User: The target is an attachment protein from Alphaproteobacteria: MKLPHNAHIALVDGEHFTLFRNAGQMFEPKLSEEGKPELDPTNFSAGVRHQDSGRKPDSTDLGELAHGAAAAEWLNARAIAGDIEALLVIADPKTLGEMRQHYHTELTDRLVGEIAKTLTGQTTDRIEAAIIAAP
The starting nanobody is: QVQLVETGGGSVQAGDSLTLSCAASERLFSFSALGWYRQVPGKEREPVAALKVKIGYTNYADSVEGRFTISRDNAKNTMYLRMSSLKPEDTAVYYCAAIVYLYGGRELRYWGQGTQVTVSS

Here is the predicted structure of the unmutated complex.
């Protein structure tokens, strides 16, 4: 995958969110960690979808979906503010599916790709290799 | 309704250049992403080039990287594919596509009817 210089990378799972920036070249990414954003998942709409089903899921599952939704809304706000020019999202398939349901058009306009893998907790070298290997 | 019309297809020899055009019927319609796809009979339609309109990000299939260039003219609501150093394996029906992003990761996708490109050795 070609990842523009200064593109942001959101690395997300059901419990974690780390933001990186590509300090490297398009074909040789070098990730610089920018932080771990604080999220408040109680303010996001993941629970509304479960209310519509009429069945409460396991509390762990609800918390993980709420985290994914909160991560997407955090990214939406940054895209709307113009603080993200190009974005790559890396998340496990379950989290990514939930995040997609919350994408604002400003975020999707800036989305250069998605990698459906669990890479939280991996070294930056392994994440960089996954970006290079992705289509 | 939005209609996409491809033009510029034809028969050329290997090494030649050809430029495809794709015009939208509604001049004021704003697309989020634009693309070119191609299809060889009996095979699946494959992506060739894409342009993310807001950020100007372009992406190309490996087989055409460095030879093909996607671009647009906003005033004419027209997209282009400049194809250079054409090879017989570039022979296909070429389709333009336009995408409007919707909330929640949904999208509207519009297709042209296709234009034939034939490259002889």
């Amino acid at each position: 995958m070609k990842l523009p210089h200064n593109a942001h990378i959101a690395l997300v799972d059901g419990e974690h969110f780390t933001l990186f920036r590509n300090a490297g070249q398009m074909f040789e990414p070098k990730l610089s960690e920018e932080g771990k954003p604080e999220l408040d998942p109680t303010n996001f709409s993941a629970g509304v979808r479960h209310q519509d089903s009429g069945r409460k899921p396991d509390s762990t599952d609800l918390g993980e979906l709420a985290h994914g939704a909160a991560a997407a809304e955090w990214l939406n706000a940054r895209a709307i503010a113009g603080d993200i020019e190009a974005l790559l999202v890396i998340a496990d398939p379950k989290t990514l599916g939930e995040m997609r349901q919350h994408y604002h058009t400003e975020l999707t306009d800036r989305l250069v790709g998605e990698i459906a893998k669990t890479l939280t907790g991996q070294t930056t070298d392994r994440i960089e290799a996954a970006i290079i290997a992705a289509p | 309704q939005v209609q996409l019309v491809e033009t510029g297809g034809g028969s050329v020899q290997a090494g030649d250049s050809l430029t495809l055009s794709c015009a939208a019927s509604e001049r004021l319609f704003s697309f989020s992403a634009l693309g070119w796809y191609r299809q060889v009979p009996g095979k699946e339609r494959e992506p060739v080039a894409a342009l993310k309109v807001k950020i100007g990000y372009t992406n190309y299939a490996d087989s055409v990287e460095g030879r093909f260039t996607i671009s647009r003219d906003n005033a004419k609501n027209t997209m282009y594919l400049r194809m250079s150093s054409l090879k017989p394996e570039d022979t296909a029906v070429y389709y333009c596509a336009a995408i409007v992003y919707l909330y929640g990761g949904r999208e509207l996708r519009y297709w042209g009817q296709g234009t034939q490109v034939t490259v002889s050795s």
Where do they meet?

Reply: All structures and binding outcomes here are computed predictions, with nothing measured experimentally. Residues are numbered sequentially along each chain. The nanobody's CDR2 and CDR3 loops sit on a partly helical stretch of the target, from R100 to V112. CDR2 also reaches the target's K2 and P4, and CDR3 reaches its E73.

User: What does S32I do in CDR1?

Reply: Predicted binding is much weaker. S32 only grazes target D109, and with isoleucine the nanobody has no reliable placement. A branched, nonpolar side chain may fit poorly beside that carboxylate.

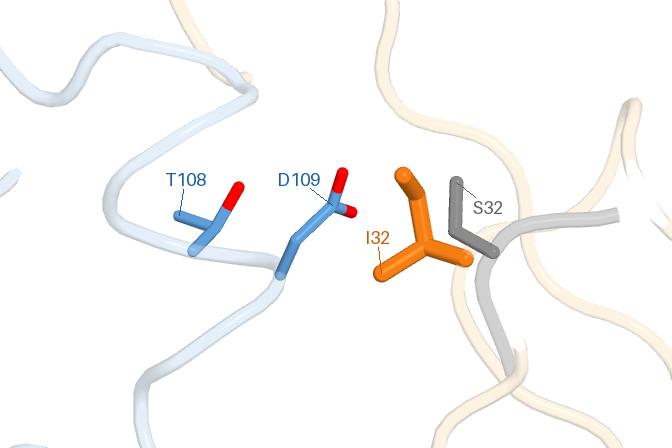
S32I near target T108 and D109, with the old side chain gray, the new one orange and target residues blue. In every panel, a dashed line is a polar contact in that particular model; the description keeps to bonds found in a majority of the models.

User: And K54Y in CDR2?

Reply: This candidate ranks far worse. K54 forms a salt bridge with target E106 and rests against D109, while the tyrosine version finds no convincing binding mode. Losing a positive charge beside an acidic patch is the likely cause.

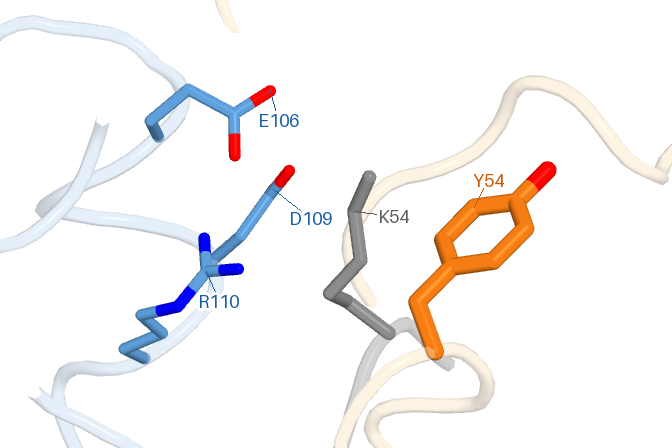
K54Y overlaid on the earlier pose, with target E106, D109 and R110.

User: What about Y57K, also in CDR2?

Reply: It is predicted to weaken binding sharply. Y57 hydrogen-bonds to the backbone of target K2 and lies against P4 and V112. With lysine the docking is uncertain, perhaps because a flexible, charged chain covers those nonpolar residues poorly.

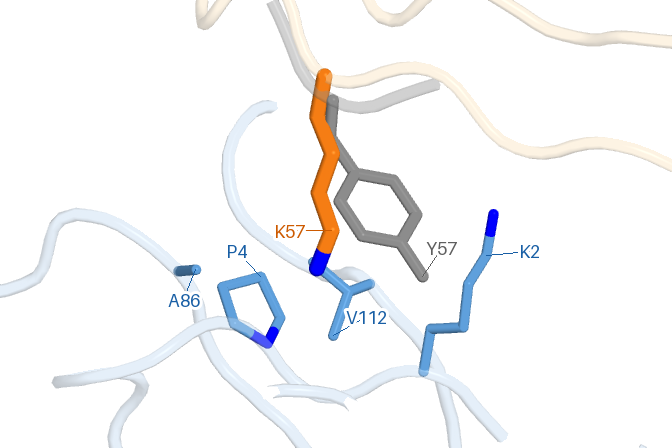
Y57K overlaid on the earlier pose, with target K2, P4, A86 and V112.

User: How does I55W fare in that loop?

Reply: It underperforms badly in silico. I55 leans on target R110, and no dependable complex emerges with tryptophan. The indole may be too bulky for the space.

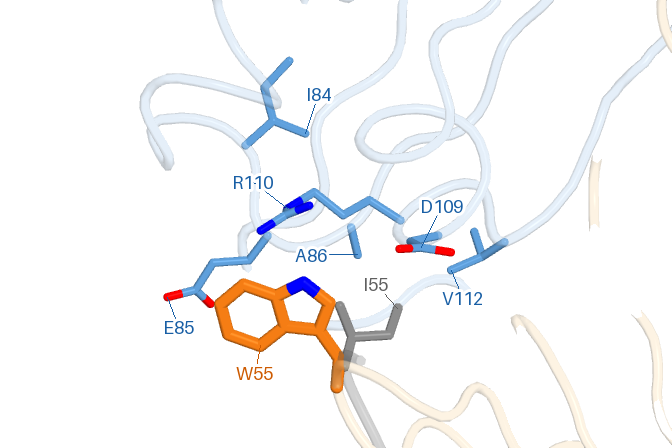
I55W overlaid on the earlier pose, with target residues including E85, R110 and V112.

User: In CDR3, what comes of G105L?

Reply: The predicted effect is strongly negative. G105 makes a backbone-to-backbone hydrogen bond with target R100, whereas the leucine candidate has no well-defined position on the target. Leucine may crowd this close approach.

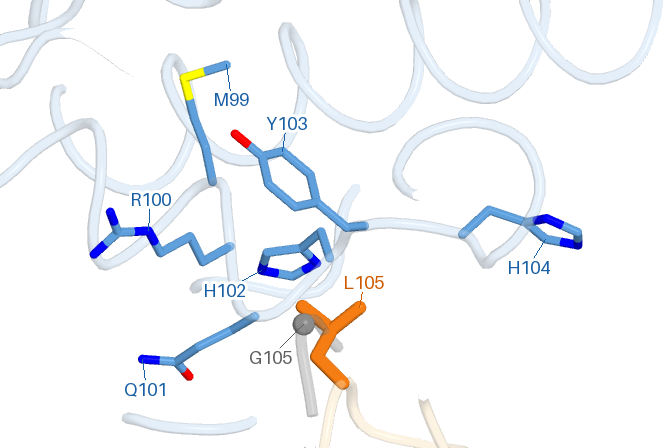
G105L overlaid on the earlier pose, with target M99 through H104.

User: And G105A?

Reply: Predicted binding is much stronger, making this the best design so far. A105 keeps the backbone hydrogen bond to target R100 and adds packing against it. A methyl group seems to fill a space too small for leucine.

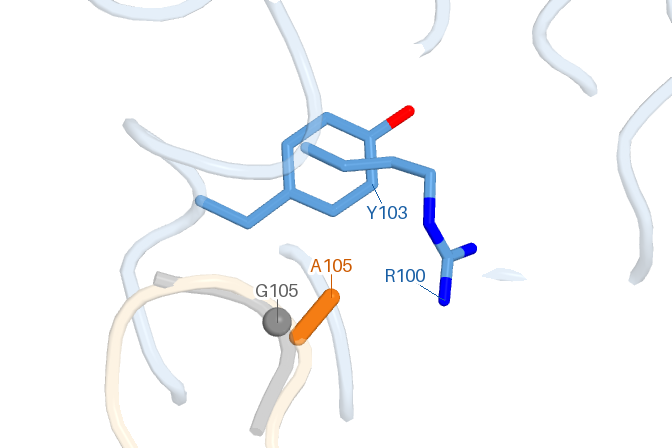
G105A with target R100 and Y103.

User: With G105A carried forward, what does F29S do in CDR1?

Reply: It ranks far better, so the best design so far now carries both edits. Neither F29 nor S29 touches the target consistently, although binder K52 in CDR2 gains packing against target D109 and L111. The effect may be indirect, through loop shape, but the contacts do not establish how.

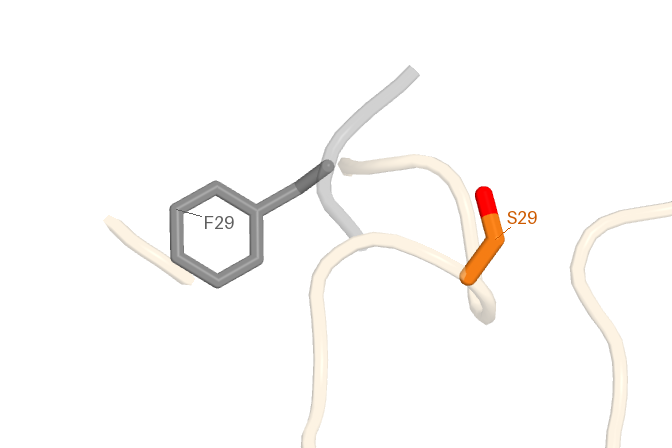
F29S with the old binder overlaid on the new pose and no target residue near enough to draw.

User: What happens with L102S in CDR3?

Reply: The candidate ranks far worse. L102 merely brushes target T105, yet serine leaves the binding mode unresolved. So light a contact does not explain the loss; leucine may help support the loop itself.

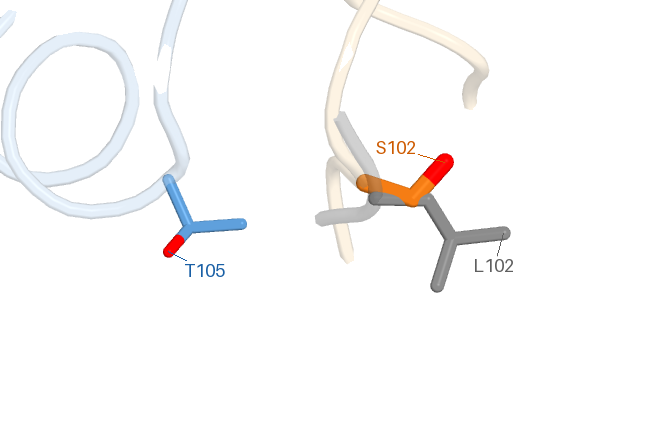
L102S with target T105.

User: And L102A?

Reply: Predicted binding is weaker. Alanine brushes target T105 as leucine does. Elsewhere, binder S32 gains a hydrogen bond to target D109, but binder K52 loses its packing against D109 and L111. Shrinking this side chain may shift the surrounding interface.

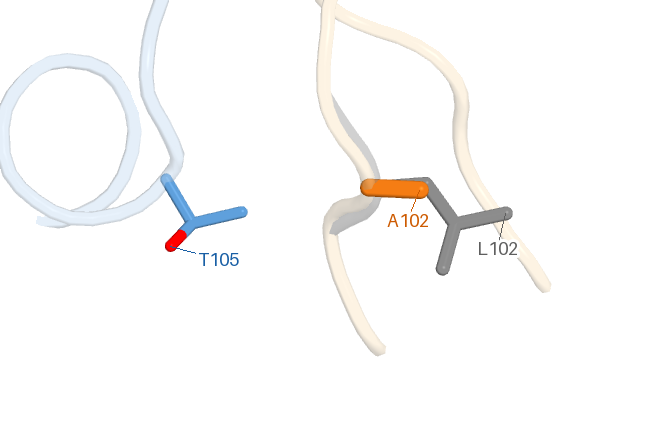
L102A with target T105.

User: What does G104N do in the same loop?

Reply: It underperforms by a wide margin in silico. Asparagine keeps glycine's backbone hydrogen bond with target Y103 and even adds packing against Q101, so the contacts do not account for the result. The loop may need glycine's conformational freedom here.

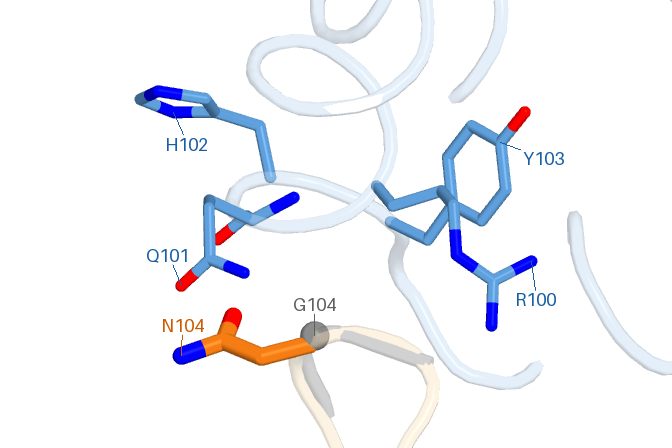
G104N with target R100, Q101, H102 and Y103.

User: Back in CDR2, how about Y57V?

Reply: The predicted effect is strongly negative. Y57 lies against target K2, P4 and V112 and hydrogen-bonds to the K2 backbone, while the valine candidate cannot be placed reliably. Taken with Y57K, this suggests that tyrosine's reach, ring and hydroxyl suit the spot as a combination.

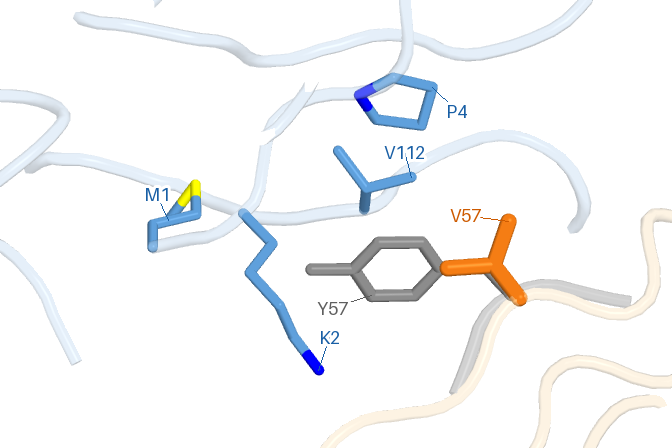
Y57V overlaid on the earlier pose, with target M1, K2, P4 and V112.

User: What about Y101P in CDR3?

Reply: It is predicted to weaken binding greatly. Y101 rests on target T108 and D109, and proline yields no trustworthy arrangement. Proline removes the aromatic surface and restricts the backbone, and either could matter.

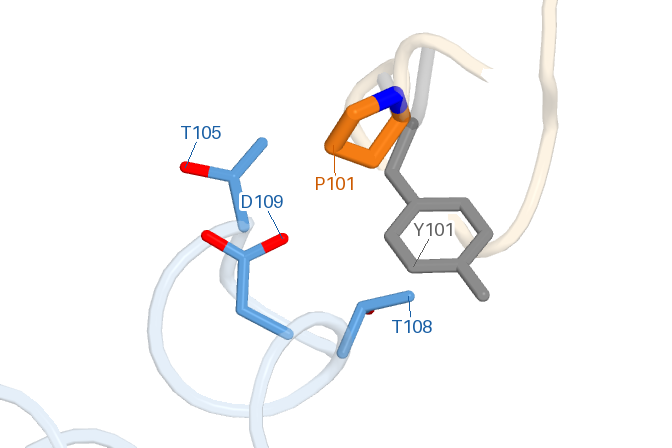
Y101P with target T105, T108 and D109.

User: And Y101N?

Reply: It ranks about the same, so the best design so far keeps Y101. Asparagine still sits against target T108 and trades packing on D109 for a hydrogen bond. Binder S32 also gains a hydrogen bond to D109, and binder K54 gains contact with target R110. These gains plausibly offset the lost ring.

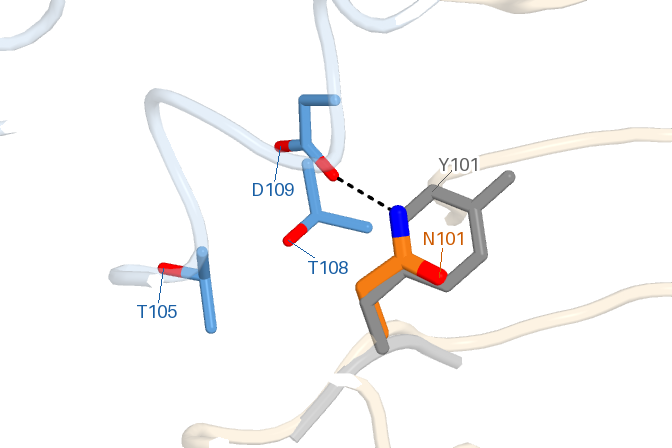
Y101N with target T105, T108 and D109.

User: How does Y101W compare?

Reply: Predicted binding is much weaker. Tyrosine's fit against target T108 and D109 gives way to an uncertain complex. Being aromatic is apparently not enough, and the larger ring system may not fit.

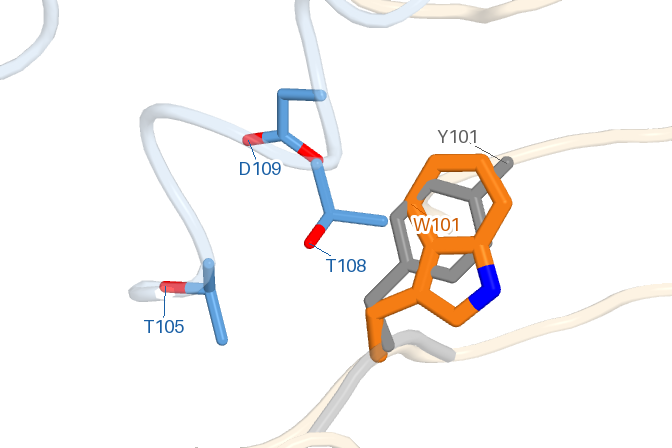
Y101W overlaid on the earlier pose, with target T105, T108 and D109.

User: What does the reversion A105G do?

Reply: It ranks worse, so alanine stays. In the best design so far, A105 presses against target R100, though it no longer shows the backbone hydrogen bond. Glycine regains that bond and loses the packing, suggesting that the methyl group is worth more here.

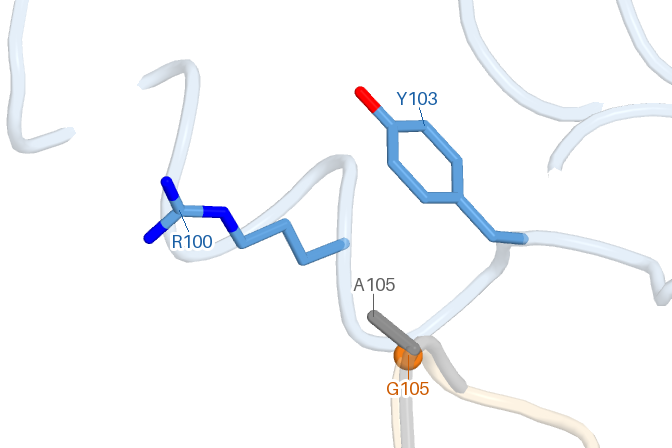
A105G with target R100 and Y103.

User: What about Y103L in the binder's CDR3?

Reply: It underperforms heavily in silico. Binder Y103 lies across target H102, Y103 and H104, and with leucine no clear docking emerges. A broad, flat ring probably suits this aromatic stretch better than a branched aliphatic chain.

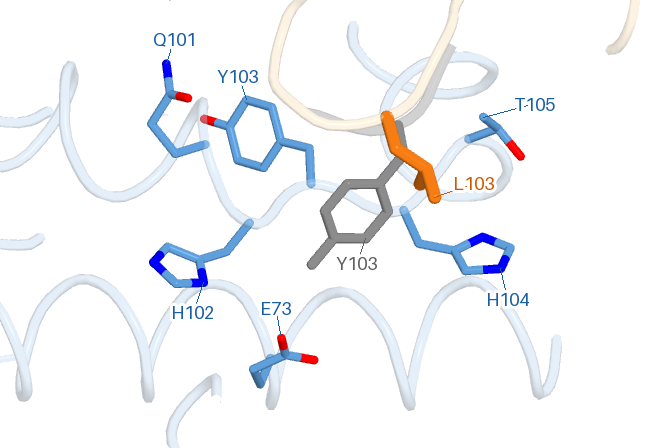
Binder Y103L overlaid on the earlier pose, with target E73 and Q101 through T105.

User: And Y101L?

Reply: This candidate ranks far worse. Where tyrosine settles against target T108 and D109, leucine leaves the nanobody's placement in doubt. Since asparagine is similar in size to leucine and is tolerated, a suitably placed polar group may matter beside D109.

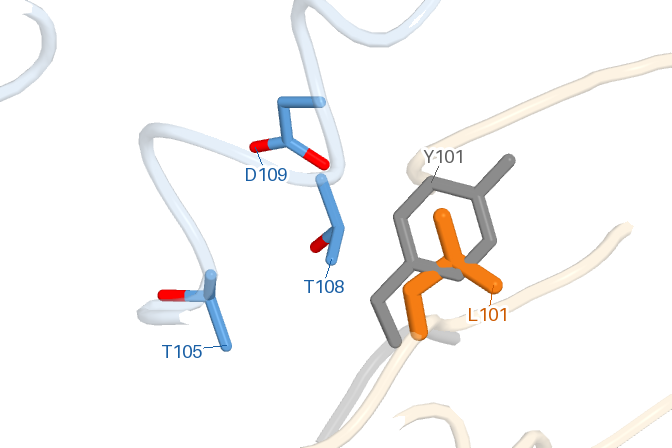
Y101L overlaid on the earlier pose, with target T105, T108 and D109.

User: Which design is best overall?

Reply: The one carrying F29S and G105A ranks far better than the start, and its interface is predicted with confidence. Its sequence is: QVQLVETGGGSVQAGDSLTLSCAASERLSSFSALGWYRQVPGKEREPVAALKVKIGYTNYADSVEGRFTISRDNAKNTMYLRMSSLKPEDTAVYYCAAIVYLYGARELRYWGQGTQVTVSS

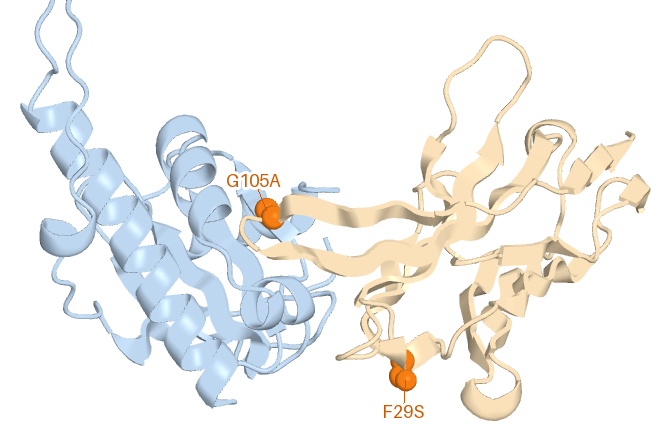
The whole final complex, with the target pale blue, the binder pale orange and the side chains from F29S and G105A as orange spheres.

User: What does this target want from a binder?

Reply: In CDR2, the predictions favor positive charge beside snug packing. Binder K54 forms salt bridges with target E106 and D109, despite the like charge of R110 nearby. Binder K52, which no candidate edits, hydrogen-bonds to the backbone of target T108 and L111. Binder I55 fits against target E85 and R110, and a tyrosine at 57 spans target K2, P4 and V112.

In CDR3, they favor tyrosine at 103 over target H102 through H104, glycine at 104 against the target backbone, and a small alanine at 105 beside target R100. Position 101 accepts tyrosine or asparagine, but not proline, tryptophan or leucine. Binder residues with little or no contact matter too: serine is favored at 29 and 32, and leucine at 102.

The predictions argue against large side chains at 32, 104 or 105, extra bulk at 55, losing the charge at 54, shrinking 102, and giving up the rings at 57 and 103.